User: The target is a PilZ domain-containing protein from Myxococcia: MQDIRSRKRQRRRYRVTVGPASWFTTDVCSGGFGTELMRVLPVRTVVEGSIHVKGTEVPFAGKVAWARPGEWRLNLRGRMGVHFTRIAPELAQLLDAGGDMSRAV

The starting design is a 71-residue minibinder: SPPDFARMSNAEIERLFEELMRGGGEAEMRRFIDQLARYQESIADAEDPDLERMFEHGDRLVDRYNFLLAQ

In silico complex, binder last:
Amino acid sequence: MQDIRSRKRQRRRYRVTVGPASWFTTDVCSGGFGTELMRVLPVRTVVEGSIHVKGTEVPFAGKVAWARPGEWRLNLRGRMGVHFTRIAPELAQLLDAGGDMSRAV
Amino acid sequence: SPPDFARMSNAEIERLFEELMRGGGEAEMRRFIDQLARYQESIADAEDPDLERMFEHGDRLVDRYNFLLAQ
């Protein structure tokens, strides 16, 4: 795994709006996204909201696929992954570009 | 007018956040979060460890607000 490329982490940082809450992704693809939260949601929780990509707000639906609670005493936020159950095809294509915006098709 | 995040320390950003928590409405806090997120997007391509620390600090502030909303 090539982890020296901070490009993917920075380019995959999108704002997600769920009700009044704002989350920031750590990684995304057409299948879903990962995020870090103070209080993660239980697995299978339905999530509906919007993801902000290049100034455009795109709605999605998903479910929490996995969750790893944090450790408050160690100042460690929890982590969780959400898999998409409904997402516009245009967003899926953009997310599969991995944030590097390759045009080579 | 948007805050000048480029010239603010983490402590200054936190102080503004605290002021909004105490006296701002939900709309003002959402605008602040949006403005902070847009600023972070504008500088995200820089490979600078200080920027990653700023992003993490901002994420923790927003997450604290999210947690209080659930109360």

Where do they meet?

Reply: The binder's second and third helices lie against target strands carrying Arg13, Arg15, Ala21, Ser22 and Phe24, and target loops carrying Pro20, Met38 and Arg77. The site mixes positive charges with nonpolar patches. All structures and binding effects here are computed predictions, with no experimental measurements behind them.

User: The first trial changes binder Ile33, which grazes target Arg15 and Ser22, and binder Leu69, which rests on target Pro20. Do Ile33→His and Leu69→Ile compromise recognition?

Reply: Yes, predicted recognition is compromised, so the starting design stays. No reliable pose emerges to show which substitution is responsible.

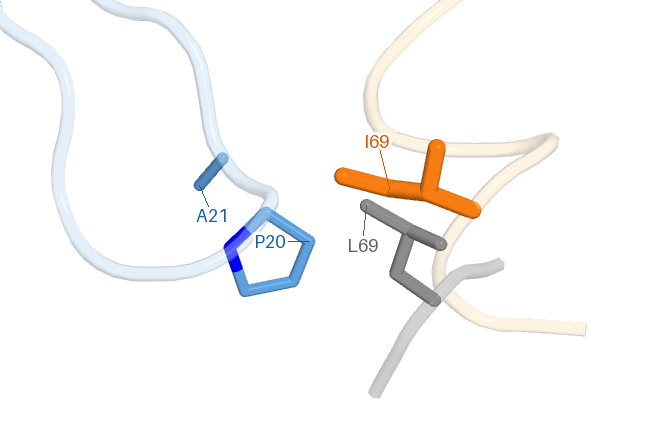
Leu69→Ile near target Pro20 and Ala21, with the old side chain gray, the new one orange and target residues blue. Here and below, any dashes link polar atoms that lie close in one sampled model; only those that persist from model to model count as bonds in the text.

User: Binder Gly58, in helix 3, has no steady target contact. Does Gly58→Leu lose or gain affinity?

Reply: It gains predicted affinity and is carried forward. Leu58 packs against target Phe24, and binder Asp59 adds a salt bridge to target Arg77, although some other contacts go. Leucine probably covers aromatic surface that glycine cannot reach.

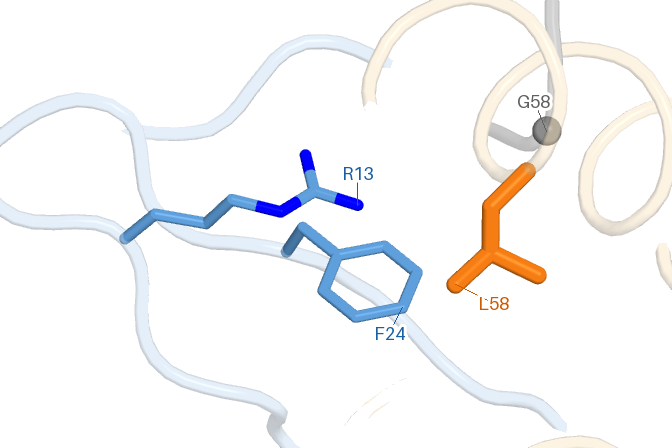
Gly58→Leu beside target Arg13 and Phe24.

User: In binder helix 2, Ile33 now leans on target Arg15, and Gln40 brushes target Arg13. Is binding preserved, improved or reduced following Ile33→Glu and Gln40→Asn?

Reply: Greatly reduced in the prediction, with no dependable pose. Placing an acid near a target arginine apparently guarantees nothing, though the two effects cannot be separated.

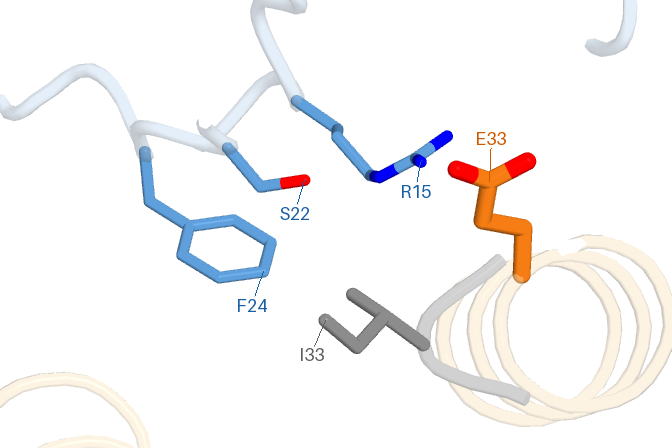
Ile33→Glu laid onto the earlier pose, with target Arg15, Ser22 and Phe24.

User: Binder Phe55, in helix 3, lies against target Arg13. Would you keep Phe55→Tyr or drop it?

Reply: Drop it; predicted binding suffers. Tyrosine retains the contact, and binder Glu52 gains a salt bridge to that arginine. However, binder Asp59 comes close to target Glu36, and their repulsion may outweigh the gain.

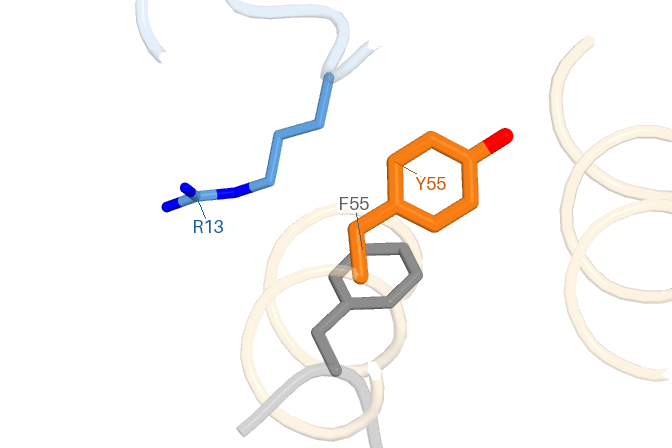
Phe55→Tyr beside target Arg13.

User: Binder Asp34 forms a salt bridge with target Arg15, Phe55 meets target Arg13, and Tyr65 grazes target Pro20. Is Asp34→Lys with Phe55→Trp and Tyr65→Ile better, worse or the same as the best design so far?

Reply: About the same, as modelled, and it is not adopted. Lys34 and Ile65 make no steady contact, while Trp55 touches target Arg13 and Phe24. The binder shifts and its Glu41 takes over the bridge to target Arg15, which may offset the losses.

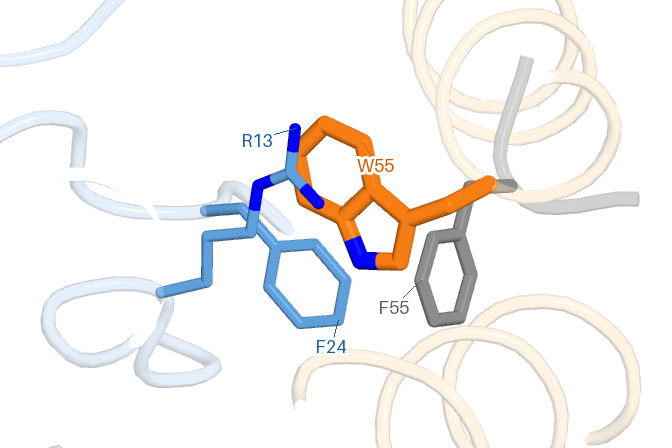
Phe55→Trp with target Arg13 and Phe24.

User: Binder Asp34, in helix 2, both packs and pairs with target Arg15. Does Asp34→Glu compromise recognition?

Reply: Yes, computed recognition is compromised. Glu34 still touches the arginine but loses the salt bridge, and binder Arg30 leaves target Pro20. With the charge unchanged, the extra length seems a poorer fit.

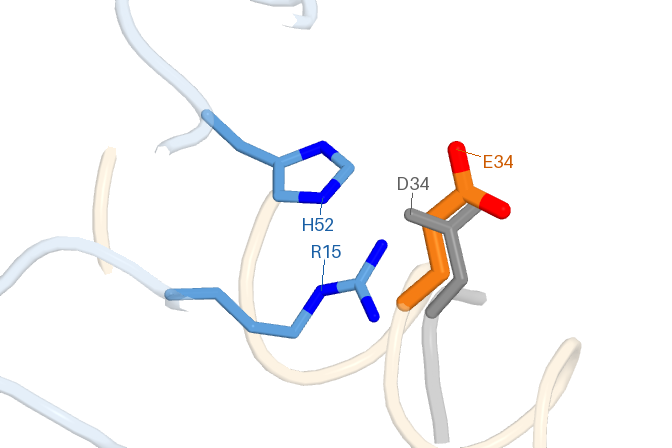
Asp34→Glu with target Arg15 and His52.

User: Binder Arg30 rests on target Pro20, Gln40 brushes target Arg13, and Asp59 bridges target Arg13 and Arg77. Does combining Arg30→Ala, Gln40→Leu and Asp59→Glu lose or gain affinity?

Reply: It loses a great deal of predicted affinity. Glu59 keeps both bridges, but Ala30 and Leu40 have no steady contact. Either the lost helix 2 contacts or the longer acid could be responsible.

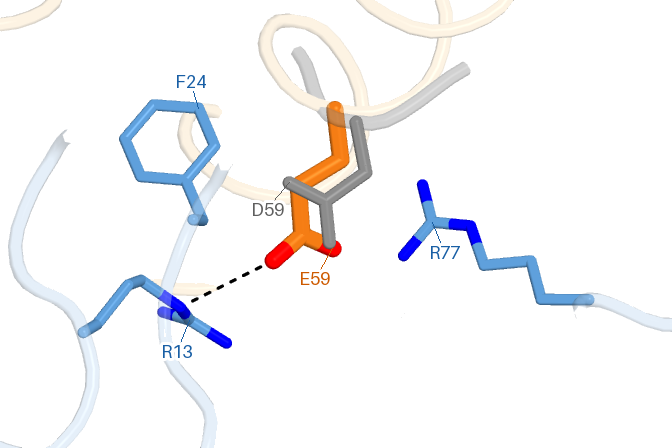
Asp59→Glu among target Arg13, Phe24 and Arg77.

User: In binder helix 3, Glu52 has no steady contact, Phe55 meets target Arg13, and Leu69 covers target Pro20 and Ala21. Is binding preserved, improved or reduced following Glu52→Asp, Phe55→Tyr and Leu69→Ile?

Reply: Improved, by prediction, and all three join Leu58 in the best design so far. Their own contacts are unchanged, but binder Tyr65 gains a hydrogen bond to the backbone of target Pro20, which may explain the benefit. No single substitution earns the credit. Tyr55 alone was unfavorable, so context seems to matter.

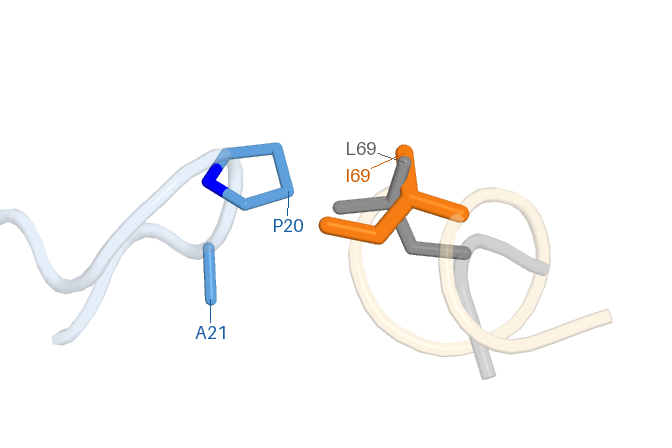
Leu69→Ile beside target Pro20 and Ala21.

User: The next trial changes that hydrogen-bonding binder tyrosine. Would you keep Tyr65→Lys or drop it?

Reply: Drop it; modelled binding suffers badly. Lys65 finds no steady partner, and the pose shifts, taking binder Leu58 off target Phe24 and binder Val62 off target Ser22. The tyrosine may help seat helix 3.

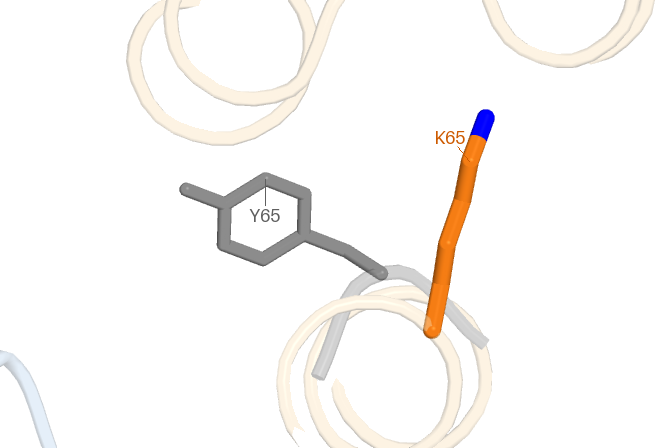
Tyr65→Lys, with the old binder laid onto the new pose and no target residue close enough to draw.

User: Binder Val62, in helix 3, sits against target Ser22. Is Val62→Ala better, worse or the same?

Reply: Far worse in predicted binding. Ala62 touches target Phe24 instead, binder Tyr65 loses its hydrogen bond, and binder Ile69 leaves target Ala21. Valine's branched shape probably positions these neighbors.

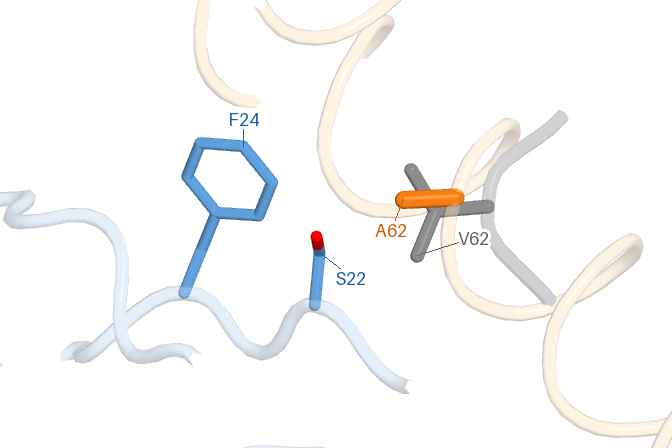
Val62→Ala with target Ser22 and Phe24.

User: Binder Asp34 still pairs with target Arg15. Does Asp34→Glu compromise recognition in this newer design?

Reply: Yes, predicted recognition is severely compromised. This time the salt bridge survives, but binder Asp59 approaches target Glu36. Glutamate fares worse with or without the bridge, suggesting that the shorter acid suits the overall geometry.

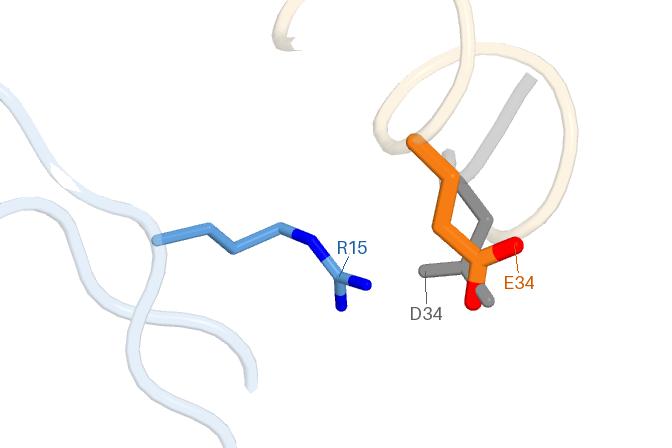
Asp34→Glu beside target Arg15.

User: Binder Tyr39, in helix 2, has no steady contact, while Tyr65 bonds to target Pro20. Does Tyr39→His with Tyr65→Lys lose or gain affinity?

Reply: It loses much of its computed affinity, and its placement is uncertain. That agrees with Lys65 alone, leaving the histidine's effect unknown.

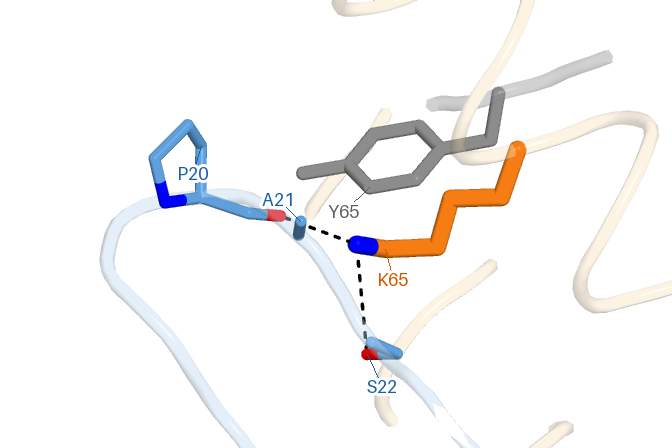
Tyr65→Lys with target Pro20, Ala21 and Ser22.

User: Binder Glu41 skims target His52, Asp59 bridges target Arg13 and Arg77, and Val62 meets target Ser22. Is binding preserved, improved or reduced following Glu41→Asn, Asp59→Arg and Val62→Thr?

Reply: Sharply reduced, as predicted, with no trustworthy pose. A positive charge between two target arginines is a plausible cause, but the other substitutions may contribute.

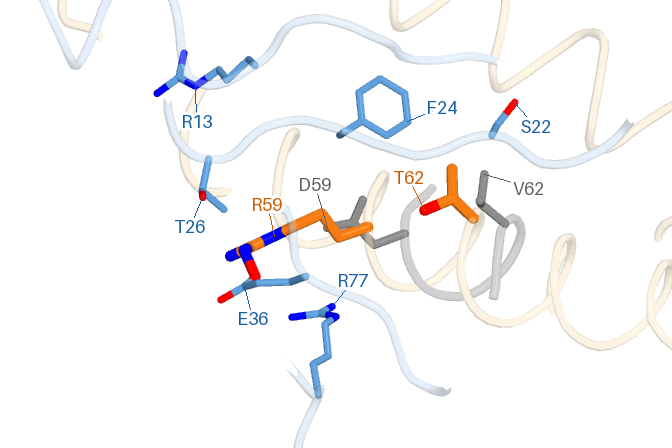
Asp59→Arg and Val62→Thr with target Arg13, Ser22, Phe24, Thr26, Glu36 and Arg77.

User: Binder Arg30, in helix 2, now only grazes target Pro20. Would you keep Arg30→Asp or drop it?

Reply: Drop it; expected binding suffers greatly, and the pose is unresolved. So light a contact doesn't explain this. Aspartate favors helices less than arginine does, which might matter alongside the charge reversal.

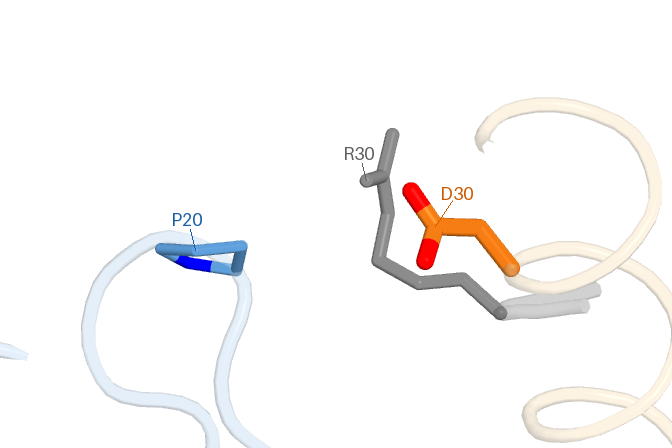
Arg30→Asp laid onto the earlier pose, near target Pro20.

User: Binder Val62 and Tyr65 engage target Ser22 and Pro20, respectively. Is Val62→Ala together with Tyr65→Lys better, worse or the same?

Reply: Far worse in the prediction. Ala62 touches target Ser22 and Phe24, and Lys65 keeps the backbone hydrogen bond, yet binder Ala37, Asp59 and Ile69 each lose packing. That bond alone appears insufficient without the original side-chain shapes.

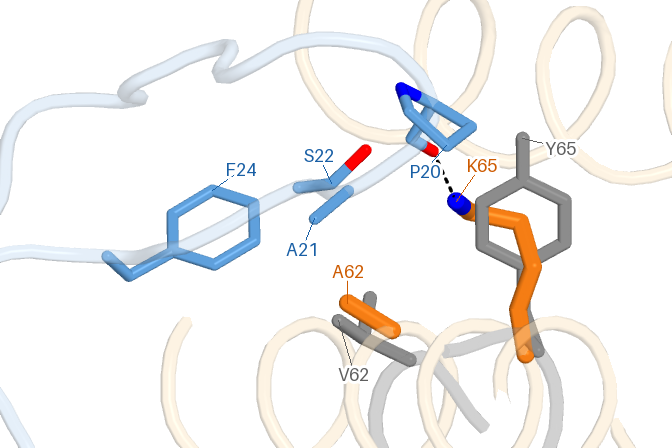
Val62→Ala and Tyr65→Lys with target Pro20, Ala21, Ser22 and Phe24.

User: Binder Glu41, in helix 2, only just reaches target His52. Does Glu41→Gln compromise recognition?

Reply: Yes, modelled recognition is heavily compromised. Gln41 keeps the faint contact, but the pose moves and binder Asp59 nears target Glu36. The lost charge may have helped orient the binder on this arginine-rich surface.

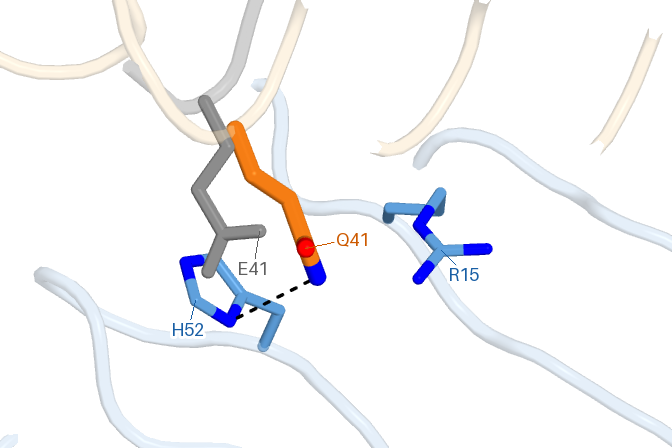
Glu41→Gln near target Arg15 and His52, with the old binder laid onto the new pose.

User: Binder Tyr55, Leu58 and Val62 lie against target Arg13, Phe24 and Ser22, respectively. Does combining Tyr55→Leu, Leu58→Phe and Val62→Leu lose or gain affinity?

Reply: It loses predicted affinity by a wide margin. Leu55 retains its contact, but Phe58 scarcely reaches target Phe24, and Leu62 trades target Ser22 for that ring. The larger residues may fit poorly, although none is tested alone.

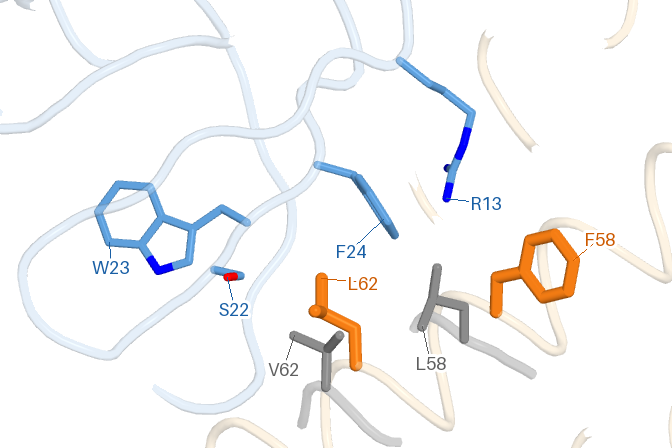
Val62→Leu and Leu58→Phe with target Arg13, Ser22, Trp23 and Phe24.

User: Binder Glu26, in helix 2, brushes target Pro20, and Asp59 bridges target Arg13 and Arg77. Is binding preserved, improved or reduced following Glu26→Asp and Asp59→Gln?

Reply: Predicted binding is greatly reduced. Gln59 still touches target Arg77 but forms neither salt bridge. Neutralizing this position is the likelier cause, even though binder Glu56 picks up a bridge to that arginine.

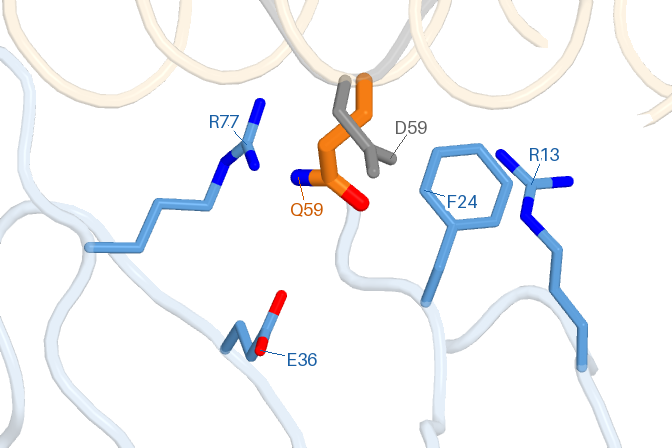
Asp59→Gln among target Arg13, Phe24, Glu36 and Arg77.

User: Binder Asn10, in helix 1, has no steady contact, and Glu26 still brushes target Pro20. Would you keep Asn10→Leu with Glu26→Phe or drop it?

Reply: Keep it; predicted binding improves. Neither new residue steadily touches the target, so the contacts don't explain the gain. An effect on the binder's own fold is possible.

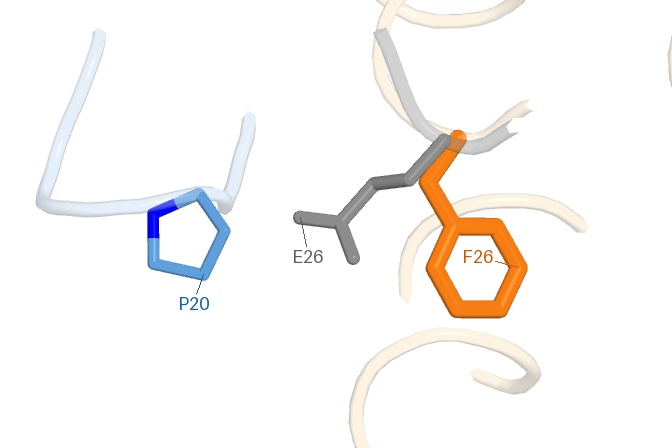
Glu26→Phe near target Pro20.

User: Which design is best overall?

Reply: It carries Asn10→Leu, Glu26→Phe, Glu52→Asp, Phe55→Tyr, Gly58→Leu and Leu69→Ile. Its predicted binding is far better than the starting design's, and its interface is modelled with confidence.

Its sequence is: SPPDFARMSLAEIERLFEELMRGGGFAEMRRFIDQLARYQESIADAEDPDLDRMYEHLDRLVDRYNFLIAQ

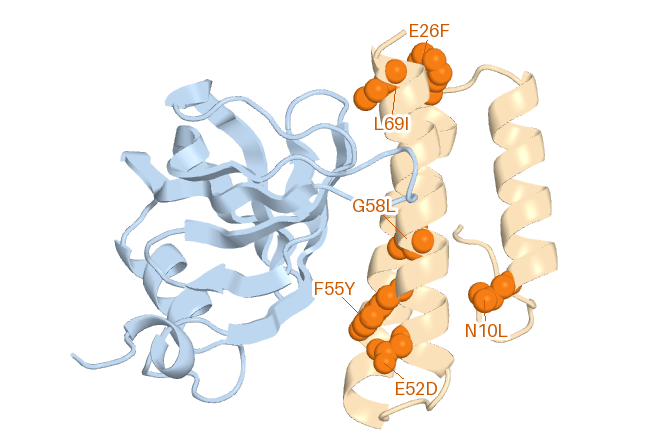
The final complex, with the target pale blue, the binder pale orange and side chains that differ from the start as orange spheres.

User: What does this target want from a binder?

Reply: The predictions favor short acids facing its arginines: binder Asp34 for target Arg15, and binder Asp59 between target Arg13 and Arg77. They also favor closely fitted nonpolar side chains, with binder Leu58 on target Phe24 and Val62 on target Ser22, plus Tyr65 packing and hydrogen bonding at target Pro20.

The best designs keep an aromatic residue at binder position 55 against target Arg13, and a branched hydrophobic one at 69 over target Pro20 and Ala21. Binder Ala37, Asp63 and Asn66 add packing, a salt bridge and a hydrogen bond to the target backbone, though no trial varies them.

On the binder, the predictions disfavor lengthening Asp34, shrinking Val62, putting lysine at 65 and, judging from combined substitutions, removing the charge of Asp59. Poses that bring that acid near target Glu36 also fare poorly. Arg30 and Glu41 look worth keeping despite their faint contacts, since aspartate at 30 and glutamine at 41 each sharply weaken predicted binding.